The target was the molybdopterin synthase sulfur carrier subunit from Candidatus Schekmanbacteria.

Target sequence: MKVQVHLFANLVKYAPEGRNPFSVKLKPGACVKDLIRHLGIPPEQGKIILVNGRHSNEDTALSEGDEVVFMTLVEGG

Starting antibody Fv, numbered sequentially along each chain: VH: EVQLQESGPSLVKPSQTLSLTCSVTGDSVTSNRRNWIRKFPGNKLEYMGYINQSGKAIYNPSLESRISITRDTSKNQYYLQLNSVTTEDTATYFCARLDTDTQLMYWGQGTTLTVSS VL: QAVVTQESALTTSPGETVTLTCRSSTGGGLLILGSNWVQEKPDHLFTGLIGGTSNRVPGVPARFSGSLIGDKAALTITGAQTEDEAIYFCALRILSLPVFGGGTKLTVL

Co-folded model of the target and the binder:
């Protein structure tokens, strides 16, 4: 399945080849945690996760055409 | 080659449900994002919502209590329902395709719908 | 909710370069996921021009180009023609759904 990803703030450094936004092909049944691992984002990195514009978490299942946004946790609120 | 054609009534009474159909030719309704957009009198455009490739619908929060976007893959169509309409829902309604790889948008011709008693 | 602002009207002449602008009212540091431009001609003829900030829809003349610098999207028409007289709407995607600007009426005299 293919999902679209946007990275913001300090997470932009994980964009493949500097592309942002970008698409990622994942195995069927993948969740947000699988996407985070695919991008090489450290598990200790604090982040806000949106899936299709709604607050989500690492266990959220992904489907074809989903859009995922990763942002850092607040730098000044 | 790829075409989007809106169809439905041109007049609906207040408190009724507005129902519109978008007929898709040239590609599958399950490819790319399938959107509904409306233009009010006075050049105001509103993005109403979309149905994505896996059949998930995402709605404008201002409409979330009244809107439904669905599809029928066997007819290659997708639909808009808007409940409890008022005269403020009078607009030209467009279906549109957003190609998720290129972010290009392709528009239908629009259909004007008036809400009036 | 964000408000997207465009010039209400611009006037140009054939052969001139004109730039239409589009920005969100939410201020600096805005998360803009992308921008789109659409042209409206009489009888609600809506034609997509630019998507993904700078991608041109096939068949749109090369004189149309799009950019995003900071929190401002721009549509540039290099060598405007009389047929370019139209209303131009931008849409900025700011989290989940696009927000449209109020449109710019371009007059070519």
């Amino acid at each position: 399945m293919k999902v679209q990803v946007h990275l913001f703030a300090n997470l932009v450094k994980y964009a493949p080849e500097g592309r942002n936004p970008f698409s990622v092909k994942l195995k069927p049944g993948a969740c947000v945690k699988d996407l985070i691992r695919h991008l090489g984002i450290p598990p200790e990195q604090g982040k806000i996760i949106l899936v299709n514009g709604r607050h989500s978490n690492e266990d959220t299942a992904l489907s074809e055409g989903d859009e995922v946004v990763f942002m850092t946790l607040v730098e000044g609120g | 080659e790829v075409q989007l054609q809106e169809s439905g009534p041109s007049l609906v009474k207040p408190s009724q449900t507005l129902s519109l159909t978008c007929s898709v030719t040239g590609d599958s309704v399950t490819s790319n994002r399938r959107n509904w957009i409306r233009k009010f009198p006075g050049n105001k455009l509103e993005y109403m919502g979309y149905i994505n490739q896996s059949g998930k619908a995402i709605y404008n929060p201002s409409l979330e209590s009244r809107i439904s976007i669905t599809r029928d893959t066997s007819k290659n169509q997708y639909y808009l329902q808007l409940n409890s309409v008022t005269t403020e829902d009078t607009a030209t309604y467009f279906c549109a395709r957003l190609d998720t790889d290129t972010q290009l948008m392709y528009w239908g011709q629009g259909t004007t719908l008036t809400v009036s008693s | 909710q964000a408000v997207v602002t465009q010039e209400s009207a611009l006037t140009t002449s054939p052969g001139e370069t004109v730039t239409l602008t589009c920005r969100s009212s939410t201020g600096g540091g805005l998360l803009i996921l992308g921008s789109n431009w659409v042209q409206e001609k009489p009888d609600h003829l809506f034609t997509g021009l630019i998507g993904g900030t700078s991608n041109r829809v096939p068949g749109v003349p090369a004189r149309f180009s799009g950019s995003l610098i900071g929190d401002k999207a721009a549509l540039t028409i290099t060598g405007a023609q009389t047929e370019d007289e139209a209303i131009y709407f931008c849409a900025l995607r700011i989290l989940s759904l696009p927000v449209f600007g109020g449109g710019t009426k371009l007059t070519v005299l």

All the structures and binding outcomes below came from computation, and none was measured.

Round 1 made the light-chain mutation L33M in CDR-L1, where the leucine rested against the target's His6 and Phe8. Compared with the starting design, it was predicted to enhance affinity, and the variant became the template for further mutations. Methionine kept those contacts and also reached the target's Val69, while the backbone of heavy-chain Thr100 picked up a hydrogen bond to the target's Gln4. A longer, more flexible nonpolar side chain probably fitted this patch of strand surface better than branched leucine did.

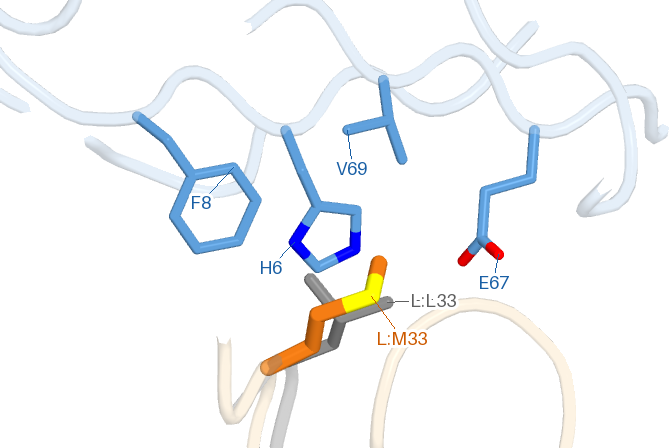
Light-chain L33M beside the target's His6, Phe8, Glu67 and Val69, with the old side chain in gray, the new one in orange and target residues in blue. The close-ups each come from a single predicted structure, whose polar contacts are dashed; the discussion ignores those that don't recur across predictions.

Round 2 paired heavy-chain T100D and D101S in CDR-H3. Thr100 had its backbone bond to the target's Gln4, and Asp101 formed a salt bridge with the target's Lys2. With both mutations, the target was expected to be held far more weakly, so the template stayed. Asp100 only grazed the target's Pro21, Ser101 found no stable partner, and the antibody shifted, loosening CDR-H2 from the target's Glu64. Moving the negative charge one position along apparently could not replace the original polar contacts, though either mutation could have been responsible.

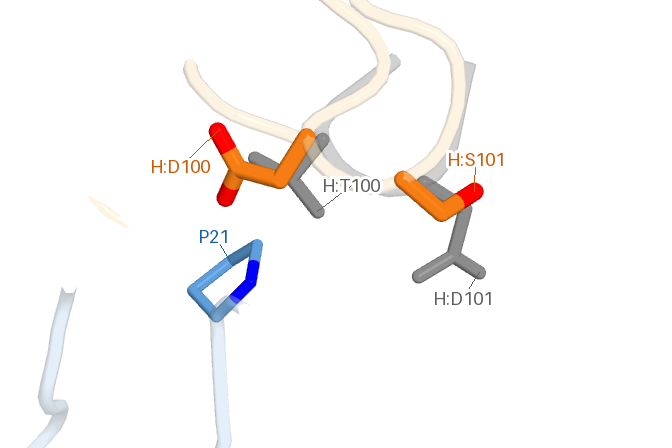
Heavy-chain T100D and D101S near the target's Pro21, with the old binder laid onto the new pose.

Round 3 tried light-chain L95I in CDR-L3, where the leucine brushed the target's Leu50, Glu67 and Met71. The variant probably bound about as strongly as the template and was not kept. Isoleucine sat just as loosely, near the target's Leu50, Gly53 and Glu67. With so little contact, moving the branch of the side chain seemed to matter little.

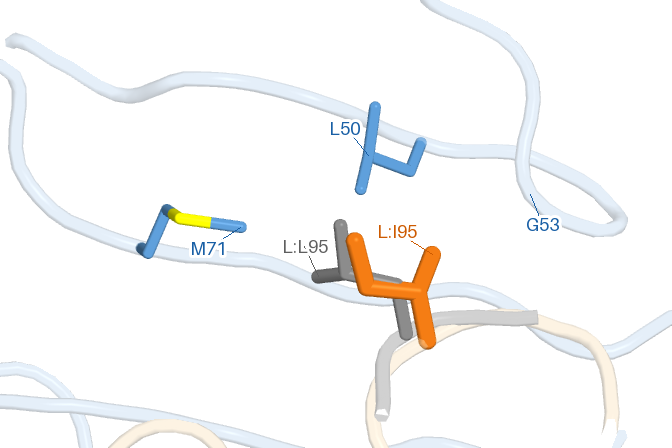
Light-chain L95I with the target's Leu50, Gly53 and Met71.

Round 4 combined heavy-chain T100P with light-chain P98F. Thr100 bonded to the target's Gln4 through its backbone, while Pro98, in CDR-L3, had no lasting contact with the target. Mutated this way, the antibody was predicted to bind more strongly, and it became the template. Pro100 kept the bond, presumably through its carbonyl, since proline has no backbone NH. Phe98 stayed off the target, but light-chain Leu95 settled onto the target's Leu50 and Gly53, and light-chain Ser96 gained a hydrogen bond to the target's Glu67. The benefit may have come from a stiffer CDR-H3, a reshaped CDR-L3, or both.

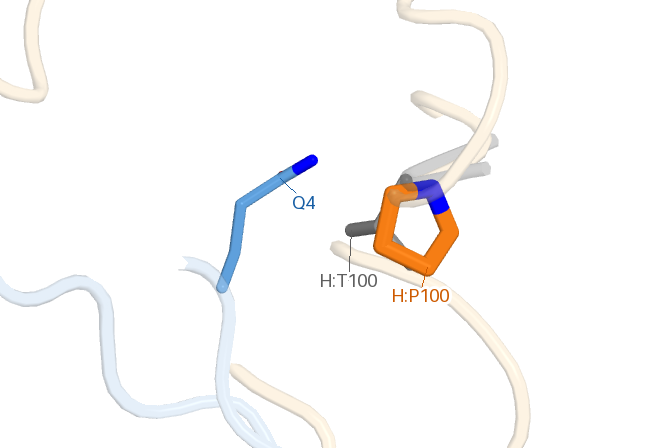
Heavy-chain T100P next to the target's Gln4.

Round 5 introduced light-chain S35A and S96T. Ser35, in CDR-L1, had no regular partner on the target, and Ser96 was hydrogen-bonded to the target's Glu67. The variant's computed affinity seemed about the same as the template's, and neither mutation was carried forward. Ala35 remained out of contact, while Thr96 gave up the hydrogen bond and leaned on the target's Asn52 and Glu67. The added packing may have offset the lost bond.

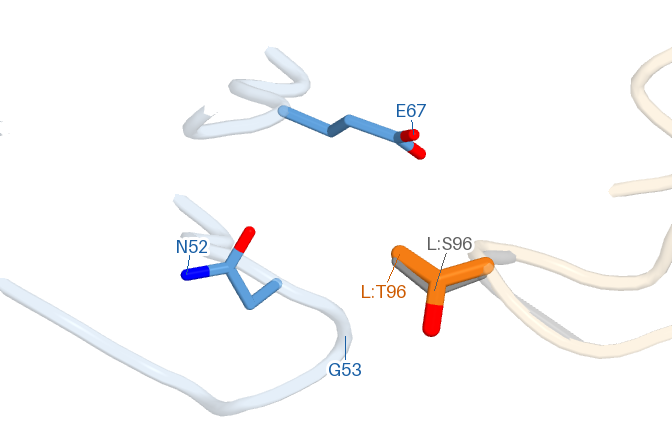
Light-chain S96T with the target's Asn52, Gly53 and Glu67.

Round 6 made heavy-chain R33Y in CDR-H1 and K56V in CDR-H2. Both old residues formed salt bridges, Arg33 with the target's Glu67 and Lys56 with its Asp66. The pair was predicted to reduce affinity and was dropped. Tyr33 lay against Glu67 and hydrogen-bonded to it, and Val56 touched the target's Asn52. The antibody shifted, bringing heavy-chain Tyr50 onto Glu67 and drawing heavy-chain Gln53 away from the target's Glu64 and Gly65. Removing positive charge beside this acidic stretch may have been costly, but this round could not show which mutation mattered.

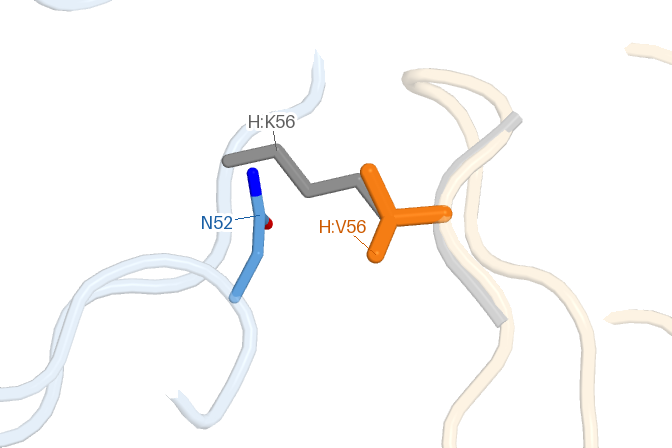
Heavy-chain K56V near the target's Asn52, with the old binder laid onto the new pose.

Round 7 tested heavy-chain Y50T with light-chain L31M. Tyr50, in CDR-H2, lightly touched the target's Asn52 and Glu67, and Leu31, in CDR-L1, lay against its Phe8 and Met71. Were these adopted, the target was expected to be held far more weakly, so they were set aside. Neither new residue kept a stable contact. The pose moved, and light-chain Met33 and Leu95 came away from the target's Val69 and Leu50, respectively. Losing the tyrosine ring, the leucine's fit or both probably unsettled the surrounding packing.

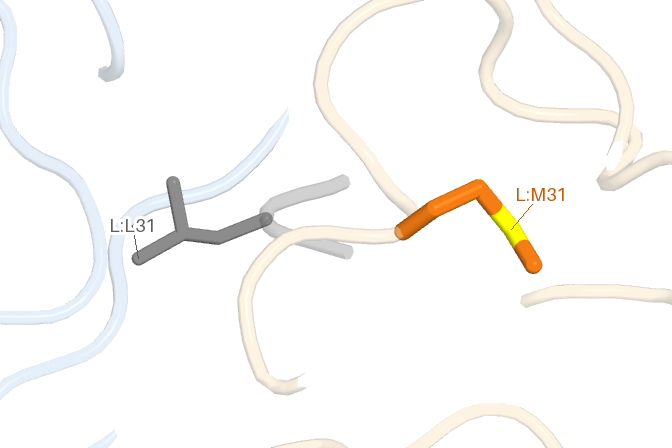
Light-chain L31M, with the old binder laid onto the new pose and no target residue close enough to draw.

Round 8 brought together heavy-chain R33N and I58H. Arg33 paired with the target's Glu67, and Ile58, in CDR-H2, rested on the target's Asn52. The variant probably bound far less strongly, and the template was retained. No reliable binding pose emerged, so there were no new contacts to explain the result. On chemistry alone, asparagine offered neither arginine's charge nor its reach, and histidine put a polar ring where a nonpolar side chain had fitted.

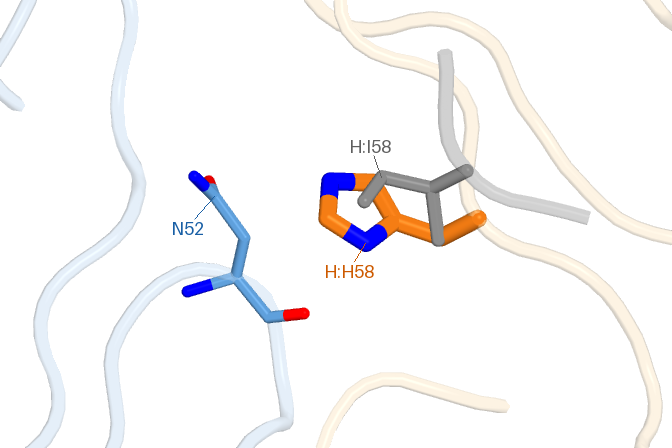
Heavy-chain I58H with the target's Asn52.

Round 9 took light-chain S96T on its own, replacing the serine that hydrogen-bonded to the target's Glu67. With this mutation, the antibody was predicted to bind about as strongly as before, and the template did not change. Threonine again traded the bond for packing against the target's Asn52 and Glu67. The exchange looked even in this setting, which suggested that S35A had also done little in round 5.

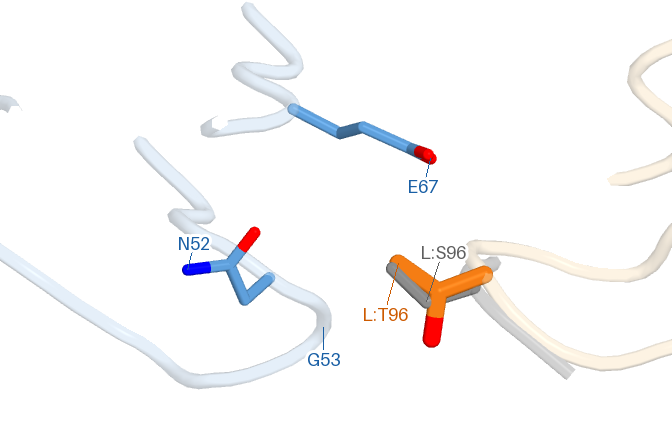
Light-chain S96T alongside the target's Asn52, Gly53 and Glu67.

Round 10 made heavy-chain Q53P and D101Y. Gln53, in CDR-H2, lay against the target's Glu64 and Gly65, while Asp101 had its salt bridge to the target's Lys2 and a hydrogen bond to its Ser23. The variant's modelled affinity appeared far lower than the template's, and it was discarded. The antibody took up a different pose, with Pro53 out of contact and Tyr101 against the target's Asn20 and Pro21. As in round 2, losing Asp101 accompanied a large drop, but proline could equally have distorted CDR-H2.

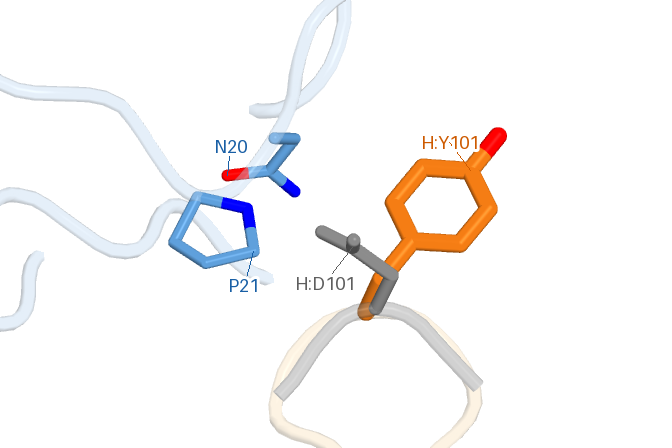
Heavy-chain D101Y near the target's Asn20 and Pro21, with the old binder laid onto the new pose.

Round 11 tried light-chain L95P, at the leucine now resting on the target's Leu50 and Gly53. The mutation was predicted to roughly preserve affinity and was not adopted. Proline sat against the target's Leu50 and Val69, and light-chain Ser96 gained hydrogen bonds to the target's backbone at Asn52 and Gly53. Those extra bonds brought no clear benefit. Together with round 3, this suggested that the position tolerated several modestly sized nonpolar side chains.

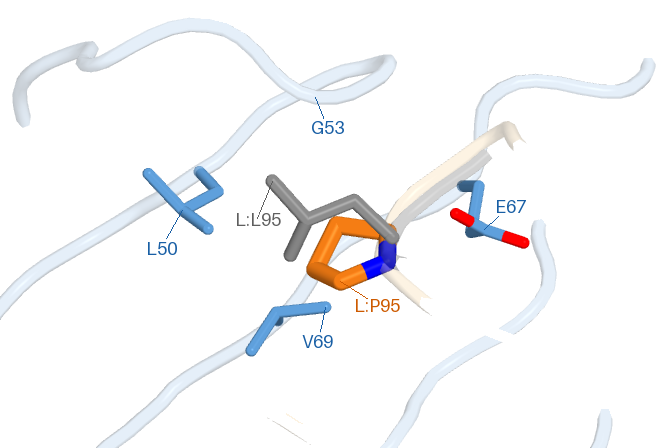
Light-chain L95P with the target's Leu50, Gly53, Glu67 and Val69.

Round 12 paired light-chain L31I and R93E. Leu31 covered the target's Phe8 and Met71, and Arg93, in CDR-L3, made a salt bridge with the target's Glu67. With these in place, the target was expected to be held far more weakly, and the template stood. The variant had no dependable pose from which to read contacts. Repulsion between the new glutamate and Glu67 was a plausible cause, although the changed shape at light-chain position 31 could also have contributed.

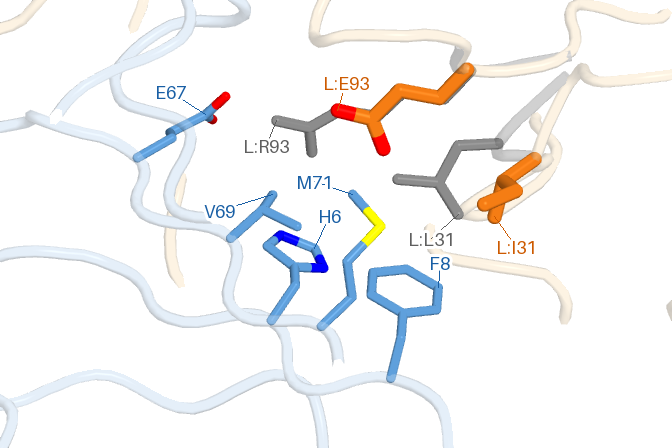
Light-chain L31I and R93E with the target's His6, Phe8, Glu67, Val69 and Met71, the variant laid onto the earlier design's pose.

Round 13 combined heavy-chain Y50N with light-chain L95F. Tyr50 skimmed the target's Asn52 and Glu67, and Leu95 sat on its Leu50 and Gly53. This variant probably bound far less strongly and went no further. Asn50 made no lasting contact. Phe95 kept the leucine's partners, but light-chain Leu31 lost the target's Phe8 and light-chain Met33 lost its Val69. The bulkier ring may have displaced CDR-L1. Alternatively, Tyr50 may have mattered more than its light contact implied, since round 7 had also replaced it with a small polar residue.

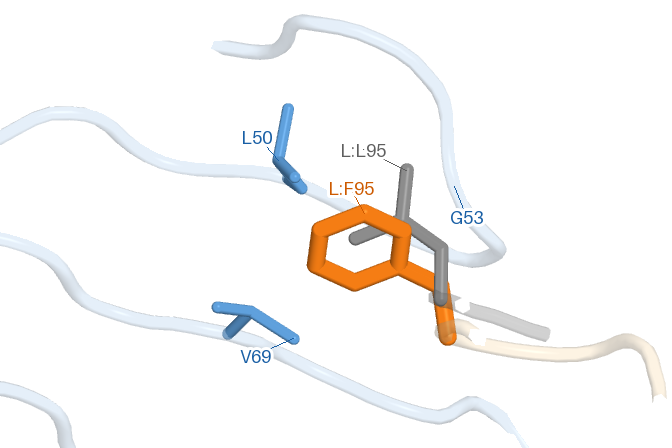
Light-chain L95F with the target's Leu50, Gly53 and Val69.

Round 14 put heavy-chain R33Y together with light-chain S96T. Both old residues engaged the target's Glu67, Arg33 by a salt bridge and Ser96 by a hydrogen bond. So mutated, the antibody was predicted to bind more strongly, and it became the template. The pose shifted, with Tyr33 against Glu67 and Thr96 on the target's His6. Heavy-chain Tyr50 now packed against Glu67 and hydrogen-bonded to it, and heavy-chain Asn52 bonded to the target's own Asn52, while the CDR-H2 contacts with the target's Glu64 fell away.

Enclosing Glu67 with tyrosines may have been worth more than the salt bridge. Because S96T alone had been neutral, the gain probably depended on R33Y, by itself or in concert with the threonine. A similar heavy-chain arrangement had appeared in round 6, which pointed to K56V as a possible liability there.

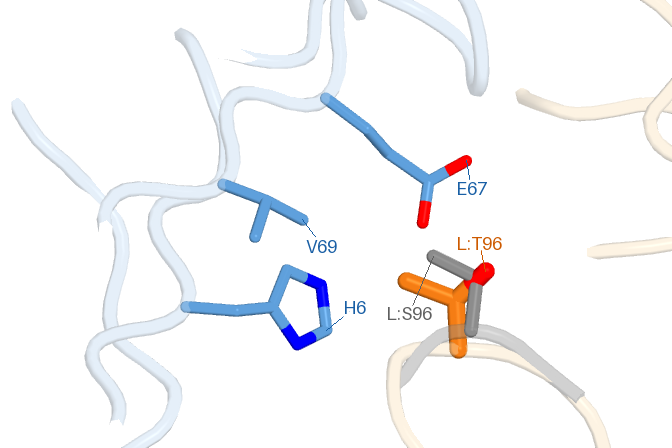
Light-chain S96T with the target's His6, Glu67 and Val69, the old binder laid onto the new pose.

Round 15 made heavy-chain P100Y and light-chain L95D. Pro100 held the backbone bond to the target's Gln4, and Leu95 had by now moved onto the target's Phe8 and Met71. The variant's predicted affinity seemed far lower than the template's, and it was left behind. In a different pose, Tyr100 lay against the target's His6 and Pro21, its backbone bond transferred to His6. Asp95 only grazed the target's Leu50, Gly53, His55 and Met71. A carboxylate probably suited this largely nonpolar surface poorly, and replacing proline may also have loosened CDR-H3.

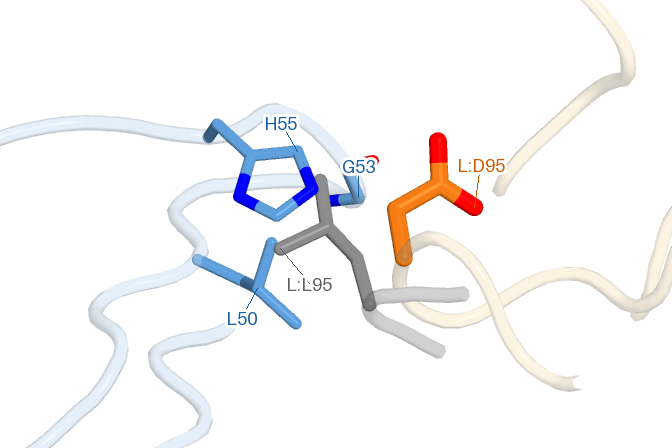
Light-chain L95D near the target's Leu50, Gly53 and His55, with the old binder laid onto the new pose.

Round 16 tested light-chain M33L and T96V. Met33 spanned the target's His6, Phe8, Asn20 and Pro21, and Thr96 touched its His6. The pair was predicted to reduce affinity sharply, so the template was kept. Both new residues touched the same target residues as the old ones, leaving the drop unexplained by contacts. Round 1 had favored methionine over leucine here, but losing the threonine's hydroxyl could have mattered too.

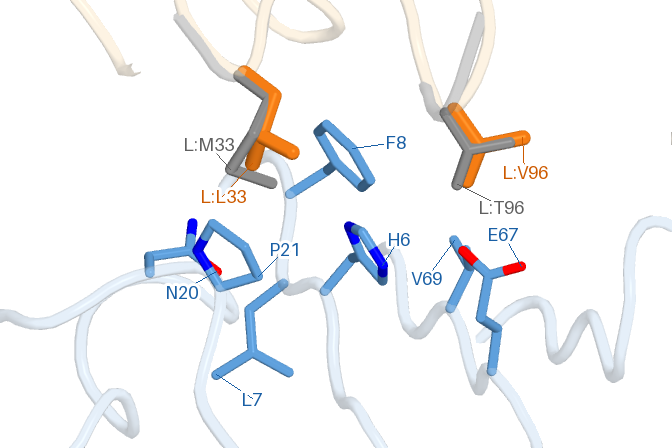
Light-chain M33L and T96V with the target's His6, Leu7, Phe8, Asn20, Pro21, Glu67 and Val69.

The best design overall was the one from round 14, carrying heavy-chain R33Y and T100P and light-chain L33M, S96T and P98F. It was predicted to bind far more strongly than the starting antibody, with a confidently modelled interface.

Final sequence: VH: EVQLQESGPSLVKPSQTLSLTCSVTGDSVTSNYRNWIRKFPGNKLEYMGYINQSGKAIYNPSLESRISITRDTSKNQYYLQLNSVTTEDTATYFCARLDPDTQLMYWGQGTTLTVSS VL: QAVVTQESALTTSPGETVTLTCRSSTGGGLLIMGSNWVQEKPDHLFTGLIGGTSNRVPGVPARFSGSLIGDKAALTITGAQTEDEAIYFCALRILTLFVFGGGTKLTVL

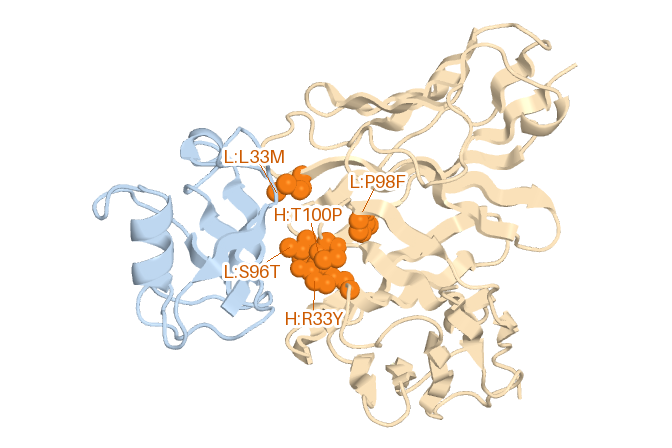
The whole final complex, with the target in pale blue, the binder in pale orange and the side chains that differ from the start as orange spheres.

For this target, the predictions favored nonpolar light-chain side chains over the surface around the target's His6, Phe8 and Met71. Methionine at light-chain position 33 was the only gain traced to a single mutation. It worked alongside light-chain Leu31 and Leu95, with Thr96 on the target's His6 and Leu30 on its Val74. Isoleucine and proline were tolerated at light-chain position 95, at least in the earlier poses.

Around the target's Glu67, the predictions favored heavy-chain residues that could pack and hydrogen-bond: Tyr33, Tyr50 and Asn52. Heavy-chain Ser54 met the target's Gly65 and Asp66, and heavy-chain Lys56 and Ile58 rested on the target's Asn52. In CDR-H3, the favored design had Pro100 holding the target's Gln4 through its backbone.

The predictions argued against small polar residues at heavy-chain positions 33 and 50, an acid at light-chain position 93 or 95, a bulky ring at light-chain position 95, and replacing light-chain Leu31 or heavy-chain Lys56, Ile58, Pro100 or Asp101. Each of those warnings came from paired mutations, so none was pinned to one residue alone.